The target is the ribonuclease P protein component from Mesorhizobium japonicum: MGQNPKRLLKRAEFLAVRRGEKRRGRFFLVEVLDRGDGGVPRVGYTVTKKVGNAVVRNRVRRRLKEAVRVHAADDMVPGNDYVIVGRDDALRAPFGQLKAELSRRFRGTR

The starting binder is a nanobody: QLQLVESGGGLVQAGGSLRLSCTASGRGFLMGWFRQGPGKEREFVALINSRRGRTYYADSVKGRFTISRDNAKNTLYLQMNSLKSEDTAVYYCAAHSIGPSTGDIEEYWGKGTRVTVSS

This is the structural model for those sequences.
């Protein structure tokens, strides 16, 4: 047995996080649920309809995914599930600011 | 694909010490150890954040186990002191990484190394 990739894919898991702690940022909202198991952190992405059409929302989603991949993932806590809710400010935010704000919301402190 | 190979398991008397190693072919943002005891589910033991070095421990091992990393050797360690019979388990090295195109979290496991603590 070598590797077992795992993802936040089930609808019920996603919805449970949506009822969790809200960490509001400049460009997005981060919802957080502590599963209590110390297991792999998981992340999901959604973008509000106010941001624009499907093309625009997909671009925001891609920007958020990249910010997590290159930076903010290092601030995820074992046992936590995260949902990032992209808002209209996320489309044009400078990428450096997007990364830094996500990192702060994942840490849950300043 | 990230590969993890554990070593250092064995038989040790209660109160003794053992050091586990995990050689990794790459890096995850969190890396560490889980264990599965007889008749039990796999449980978290210790994790270390790769960039910031922050450590996380299960309550049952705090103060007795220390996780560390040697970046030059791409090797993760678990120093286990004051071992108890309850620590008997197969210990698995694990890594959490991000898929480069999906942004999804991926989890990788070694095959495990057995630790037996005799009383």
């Amino acid at each position: 047995m070598g590797q077992n990739p795992k993802r936040l894919l089930k609808r019920a898991e996603f919805l449970a996080v949506r009822r969790g702690e809200k960490r509001r940022g400049r460009f997005f909202l981060v919802e957080v649920l502590d599963r209590g198991d110390g297991g792999v952190p998981r992340v999901g992405y959604t973008v509000t309809k106010k941001v624009g059409n499907a093309v625009v929302r997909n671009r925001v989603r891609r920007r958020l995914k990249e910010a997590v991949r290159v930076h903010a993932a290092d601030d995820m806590v074992p046992g936590n599930d995260y949902v990032i809710v992209g808002r209209d400010d996320a489309l044009r935010a400078p990428f450096g600011q997007l990364k830094a704000e996500l990192s702060r919301r994942f840490r849950g402190t300043r | 694909q990230l590969q993890l190979v554990e070593s250092g398991g064995g038989l040790v008397q209660a109160g003794g010490s053992l050091r586990l190693s995990c050689t990794a072919s790459g890096r995850g943002f969190l890396m560490g150890w889980f264990r599965q005891g007889p008749g039990k589910e796999r449980e978290f033991v210790a994790l270390i954040n790769s960039r910031r070095g922050r450590t996380y421990y299960a309550d049952s091992v705090k103060g007795r186990f220390t996780i560390s990393r040697d970046n030059a050797k791409n090797t993760l360690y678990l120093q286990m002191n004051s071992l108890k019979s309850e620590d008997t388990a197969v210990y698995y090295c694990a890594a959490h990484s991000i898929g480069p195109s999906t942004g999804d979290i991926e989890e990788y496991w070694g095959k495990g190394t057995r630790v037996t603590v005799s009383s």

The nanobody starts out over a nonpolar target patch that includes V40, P41, A73, M76 and P78, beside the acidic pair D74 and D75. Its binding loops, CDR1, CDR2 and CDR3, all take part. Numbering runs sequentially along each chain rather than following an antibody scheme. Every structure and outcome here is predicted by a model, with nothing measured experimentally.

## Candidate 1

Q: What happens with G to S at position 99, I to V at 105 and E to G at 107, all in CDR3?

A: The candidate ranks better and becomes the baseline. The smaller residues at 105 and 107 only graze the target, but elsewhere I98 gains packing against target V68, P100 meets target R69, and the G103 backbone hydrogen-bonds to target Y45. Less bulk may let the loop settle, though no single substitution can take the credit.

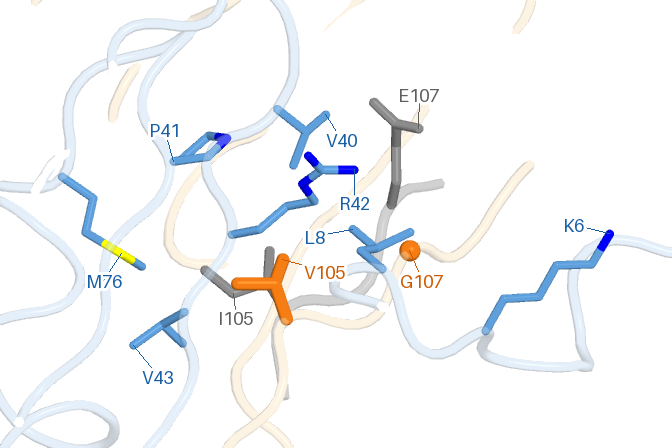
I to V at 105 and E to G at 107, with old side chains gray, new ones orange, and target residues including V40, P41 and M76 blue. The close-ups each come from a single predicted structure, whose polar contacts are dashed; the description keeps to bonds found in a majority of the models.

## Candidate 2

Q: How about N to G at position 49 and R to S at 51 in CDR2, plus G to L at 103?

A: Binding is predicted to weaken greatly. In the baseline, N49 hydrogen-bonds to target D74, R51 forms salt bridges with target D74 and D75, and G103 bonds to target Y45. Disturbing these could explain the drop, but the model cannot place the variant reliably.

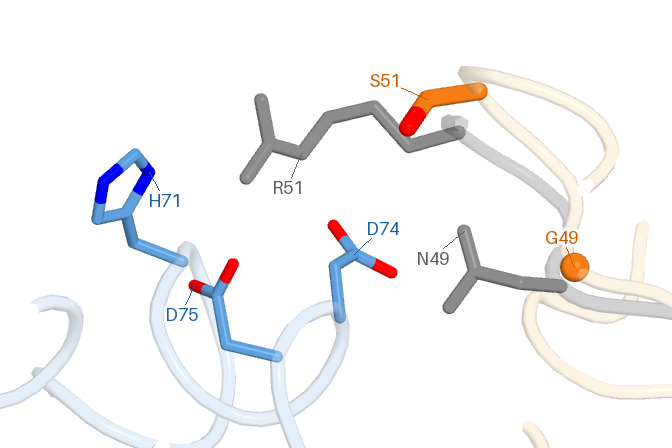
R to S at 51 and N to G at 49, overlaid on the earlier pose near target H71, D74 and D75.

## Candidate 3

Q: What if I to L at position 98 accompanies two reversals, V to I at 105 and G to E at 107?

A: This ranks worse. E107 gains a salt bridge to target K6 and I105 a backbone hydrogen bond there, but L98 loses target V68, and the loop's backbone bonds to target K65 and Y45 disappear. The new contacts apparently fail to cover the losses.

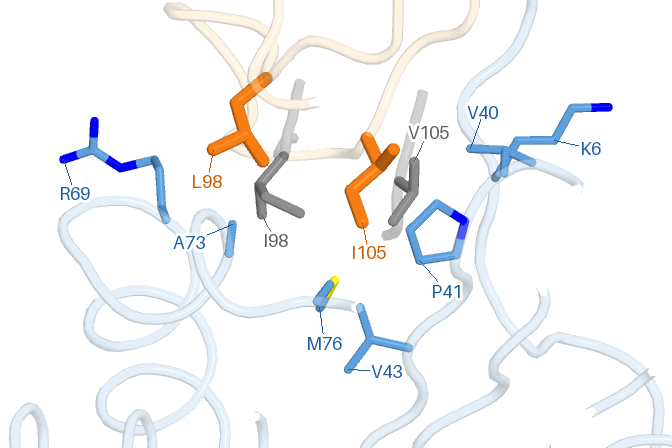
V to I at 105 and I to L at 98, with target K6, R69, A73 and M76.

## Candidate 4

Q: What follows from N to T at position 49, S to V at 99 and G to D at 107?

A: By the model, binding becomes far less likely. Previously N49 bonded to target D74, while S99 and G107 brushed target R69 and P5. With no dependable structure for the variant, the cause stays open.

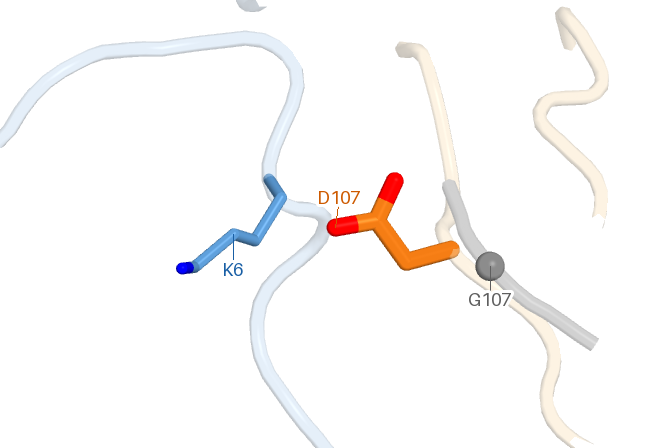
G to D at 107, beside target K6.

## Candidate 5

Q: How do R to G at position 52, H to F at 96 and S to T at 101 fare?

A: They are expected to enhance affinity, and all join the baseline. R52 paired with target D75 but also sat near the positive target R107, so removing it may ease repulsion. Binder R54 now pairs with D75, and R51 adds hydrogen bonds to target H71 and D74. F96 keeps the contact with target V40 using a more hydrophobic ring, while position 101 still only skims target K65.

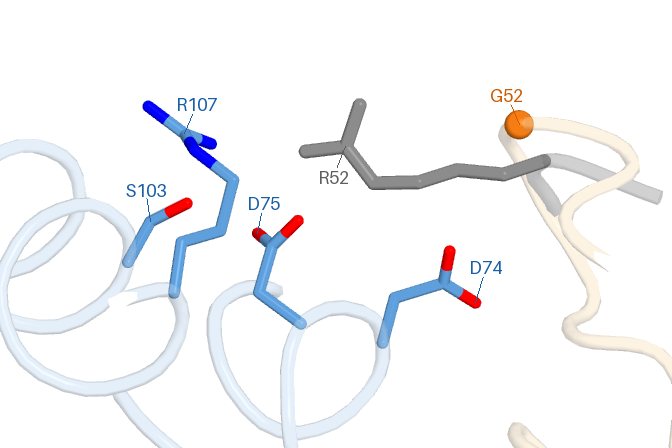
R to G at 52, near target D74, D75 and R107.

## Candidate 6

Q: What about S to R at position 50, S to D at 99 and V to Y at 105?

A: The candidate ranks far worse. S50 had a backbone bond to target D74, and the other two made only light contact. Tyrosine might crowd the surface around target P41 and V43, but the new pose is too uncertain to tell.

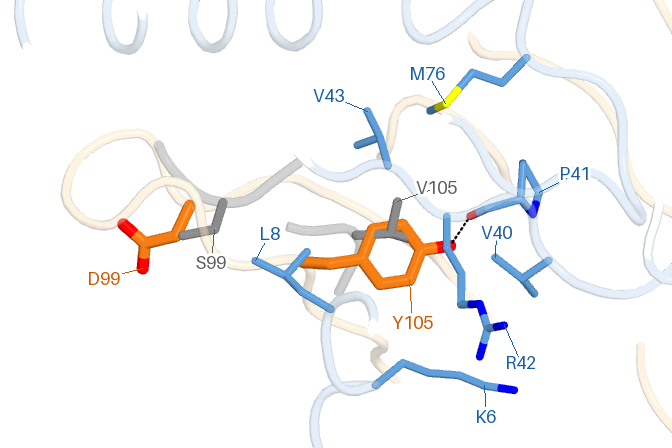
V to Y at 105 and S to D at 99, with target P41, R42 and V43.

## Candidate 7

Q: What is the effect of F to Y at position 96, I to L at 98 and V to I at 105?

A: Predicted affinity falls sharply. Y96 still rests on target V40, but L98 loses target A73, I105 settles against target R42, and the G103 bond to target Y45 goes. Even conservative substitutions seem able to unseat CDR3 when combined.

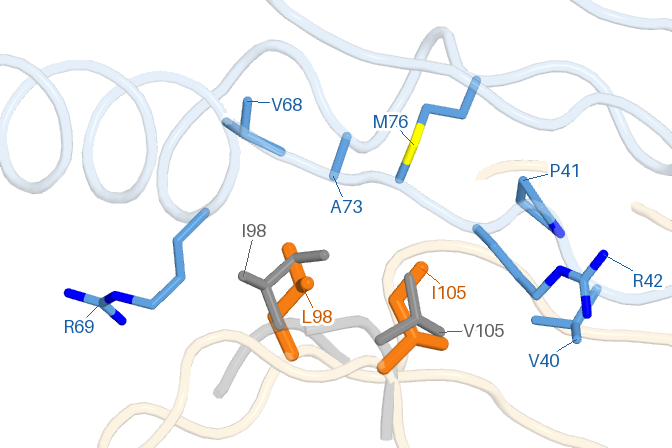
V to I at 105 and I to L at 98, with target R42, V68, R69 and A73.

## Candidate 8

Q: And S to Y at position 50, V to I at 105 and G to L at 107?

A: These are predicted to weaken binding substantially. Position 50 keeps its backbone bond to target D74. I105 engages target K6 and L107 brushes the target's N-terminus, while G103 loses target Y45 and framework residue F44 loses target G38. The added bulk may shift how the nanobody sits.

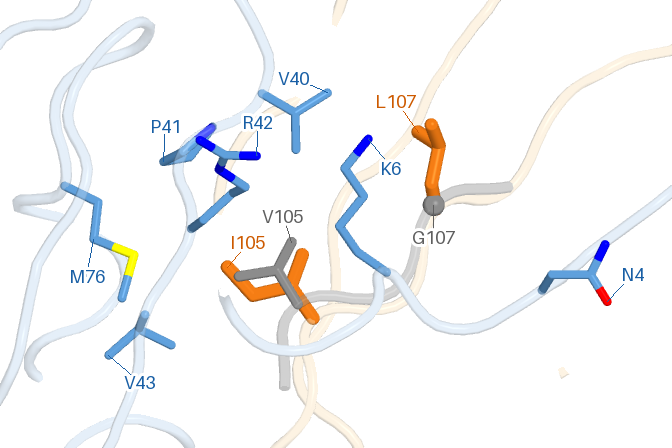
V to I at 105 and G to L at 107, near target N4, K6 and M76.

## Candidate 9

Q: What does S to G at position 97 do alone?

A: The ranking is essentially unchanged, so the baseline stays. Neither version of this CDR3 residue contacts the target consistently. R51 loses its backbone bond to target D74, apparently at little cost.

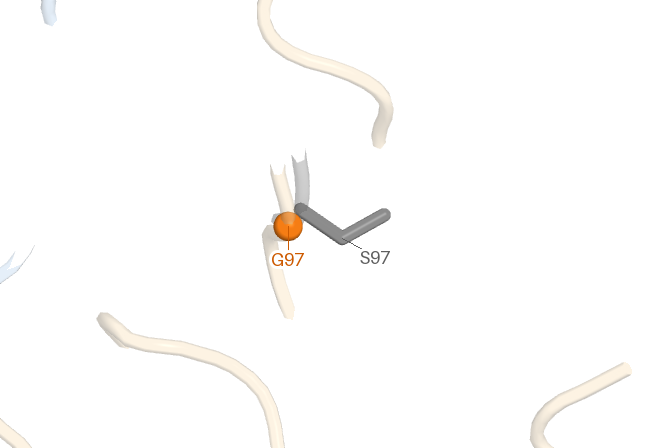
S to G at 97, with no target residue near enough to draw.

## Candidate 10

Q: What comes of L to E at position 30, Y to K at 56 and P to L at 100?

A: The model finds binding much less likely. L30 in CDR1 lay against target P41 and P78, Y56 beside CDR2 also covered P78, and P100 grazed target R69. No trustworthy pose emerges, but charged side chains plausibly suit that nonpolar proline surface poorly.

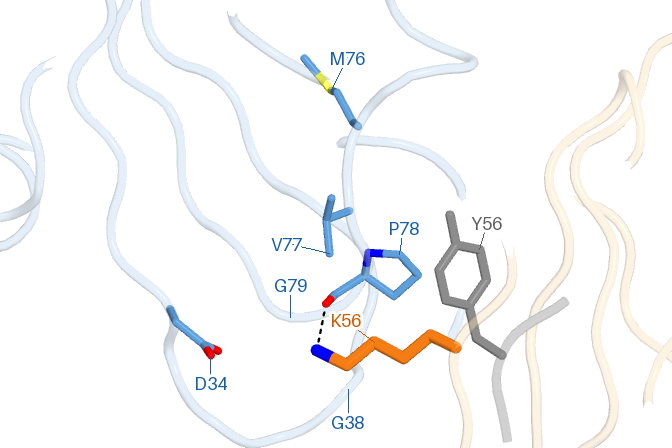
Y to K at 56, near target M76, V77 and P78.

## Candidate 11

Q: How does the design respond to S to G at position 50, T to D at 102 and V to I at 105?

A: Affinity is expected to drop. G50 retains a backbone bond to target D74, which also gains a salt bridge from binder R27, and I105 touches only lightly. However, position 102 loses its bond to target K65, I98 leaves target V68, and G103 releases target Y45, suggesting a looser CDR3.

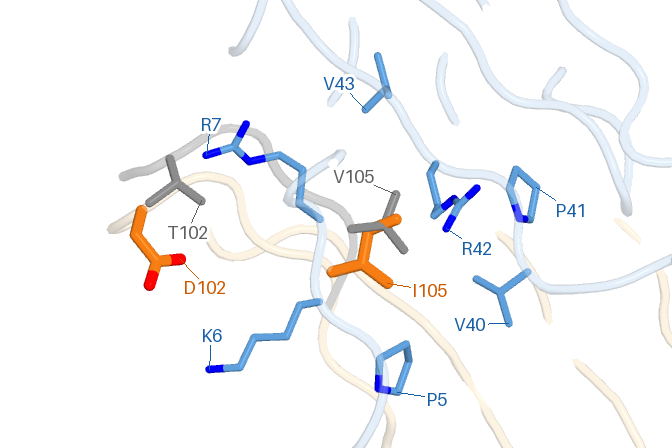
V to I at 105 and T to D at 102, with target K6, V40, P41 and R42.

## Candidate 12

Q: What about Y to I at position 56 by itself?

A: It ranks far worse. Isoleucine still meets target P78, and the lost R51 backbone bond to target D74 also vanished harmlessly in candidate 9. The contacts therefore leave the drop unexplained, though a flat aromatic ring may fit proline better than a branched chain does.

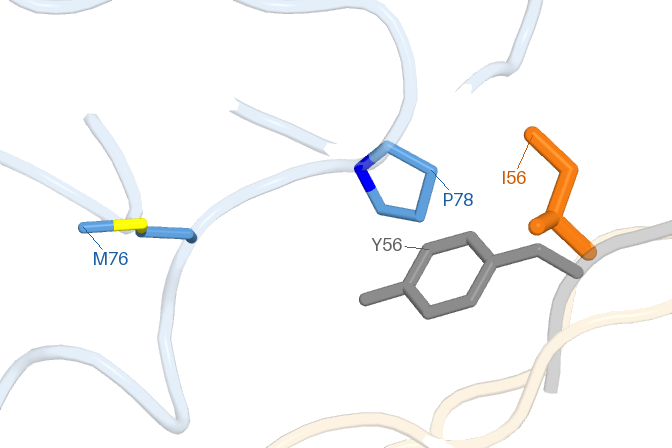
Y to I at 56, beside target M76 and P78.

## Candidate 13

Q: What happens with R to K at position 51?

A: Predicted binding holds about level, and the baseline keeps arginine. Lysine still lies against target D74 but gives up the hydrogen bonds to target H71 and D74 and the salt bridges to the acidic pair. Those interactions seem dispensable, at least while the positive charge remains.

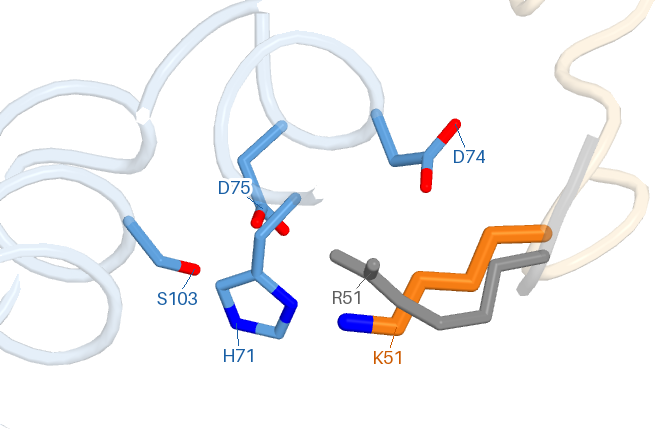
R to K at 51, near target H71, D74 and D75.

## Candidate 14

Q: Where do L to A at position 30, I to F at 98 and V to I at 105 lead?

A: They are expected to reduce affinity greatly. F98 keeps the same partners and I105 remains a glancing contact, but A30 no longer reaches target P41 or P78. Neighbouring F29 also loses P41, and R51 loosens its hold on target D74 and D75. Thinner hydrophobic packing is a plausible contributor.

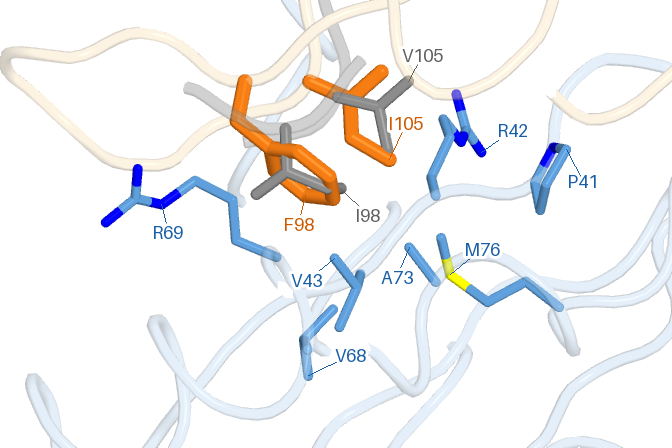
I to F at 98 and V to I at 105, with target P41, V68, R69 and A73.

## Candidate 15

Q: What does N to T at position 49 do on its own?

A: It is predicted to strengthen binding and enters the baseline. Threonine keeps a hydrogen bond to target D74 while shedding asparagine's other contacts there, so contacts alone do not explain the gain. Its branched side chain might steady CDR2. Candidate 4 also carried this substitution, suggesting that its companions or the earlier baseline caused that drop.

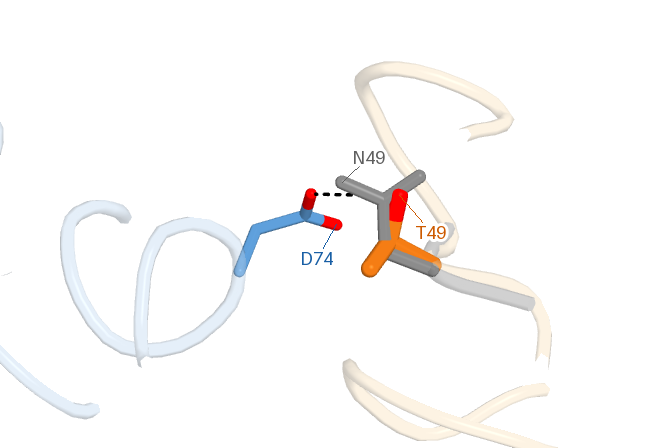
N to T at 49, beside target D74.

## Candidate 16

Q: How does T to Q at position 101 fare?

A: It ranks about the same, and threonine stays. Either residue merely skims target K65, so this side chain probably contributes little.

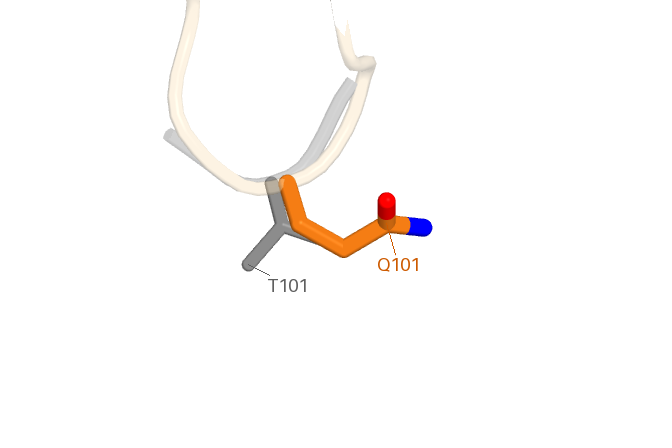
T to Q at 101, with no target residue near enough to draw.

## The resulting design

Candidate 15 is the best overall, carrying forward the substitutions from candidates 1 and 5 along with its own. It ranks far better than the start, with a confidently predicted interface.

Its sequence is: QLQLVESGGGLVQAGGSLRLSCTASGRGFLMGWFRQGPGKEREFVALITSRGGRTYYADSVKGRFTISRDNAKNTLYLQMNSLKSEDTAVYYCAAFSISPTTGDVEGYWGKGTRVTVSS

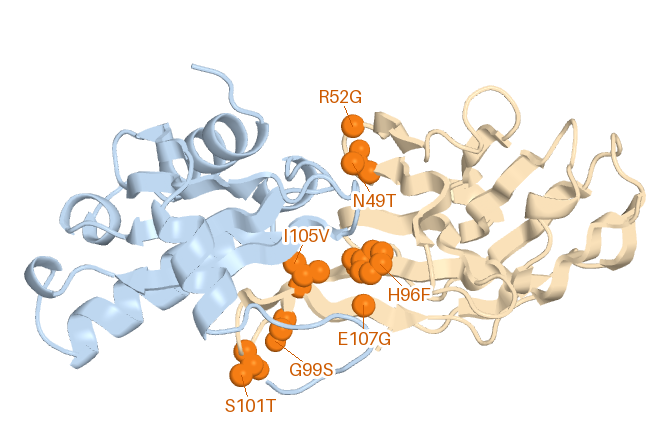
The final complex, with the target pale blue, the binder pale orange and side chains that differ from the start as orange spheres.

## What this target wants

The predictions favor hydrophobic cover for the target's V40, P41, M76 and P78, supplied by binder F29, L30, Y56 and F96. Tyrosine at 56 has the clearest individual support, while designs that shrink or charge position 30 fare poorly.

Facing target D74 and D75, they favor a CDR2 rich in hydrogen bonds, with threonine at 49 and positive residues at 51 and 54. Arginine or lysine serves at 51, and the best design has glycine at 52, where arginine approached target R107.

In CDR3, the favored arrangement puts I98 against target V68, R69 and A73, with backbone bonds from binder 102 and 103 to target K65 and Y45. Positions 97 and 101 tolerate the substitutions tried. The predictions argue against enlarging binder V105 or G107: every candidate that does so ranks worse, although always alongside other substitutions.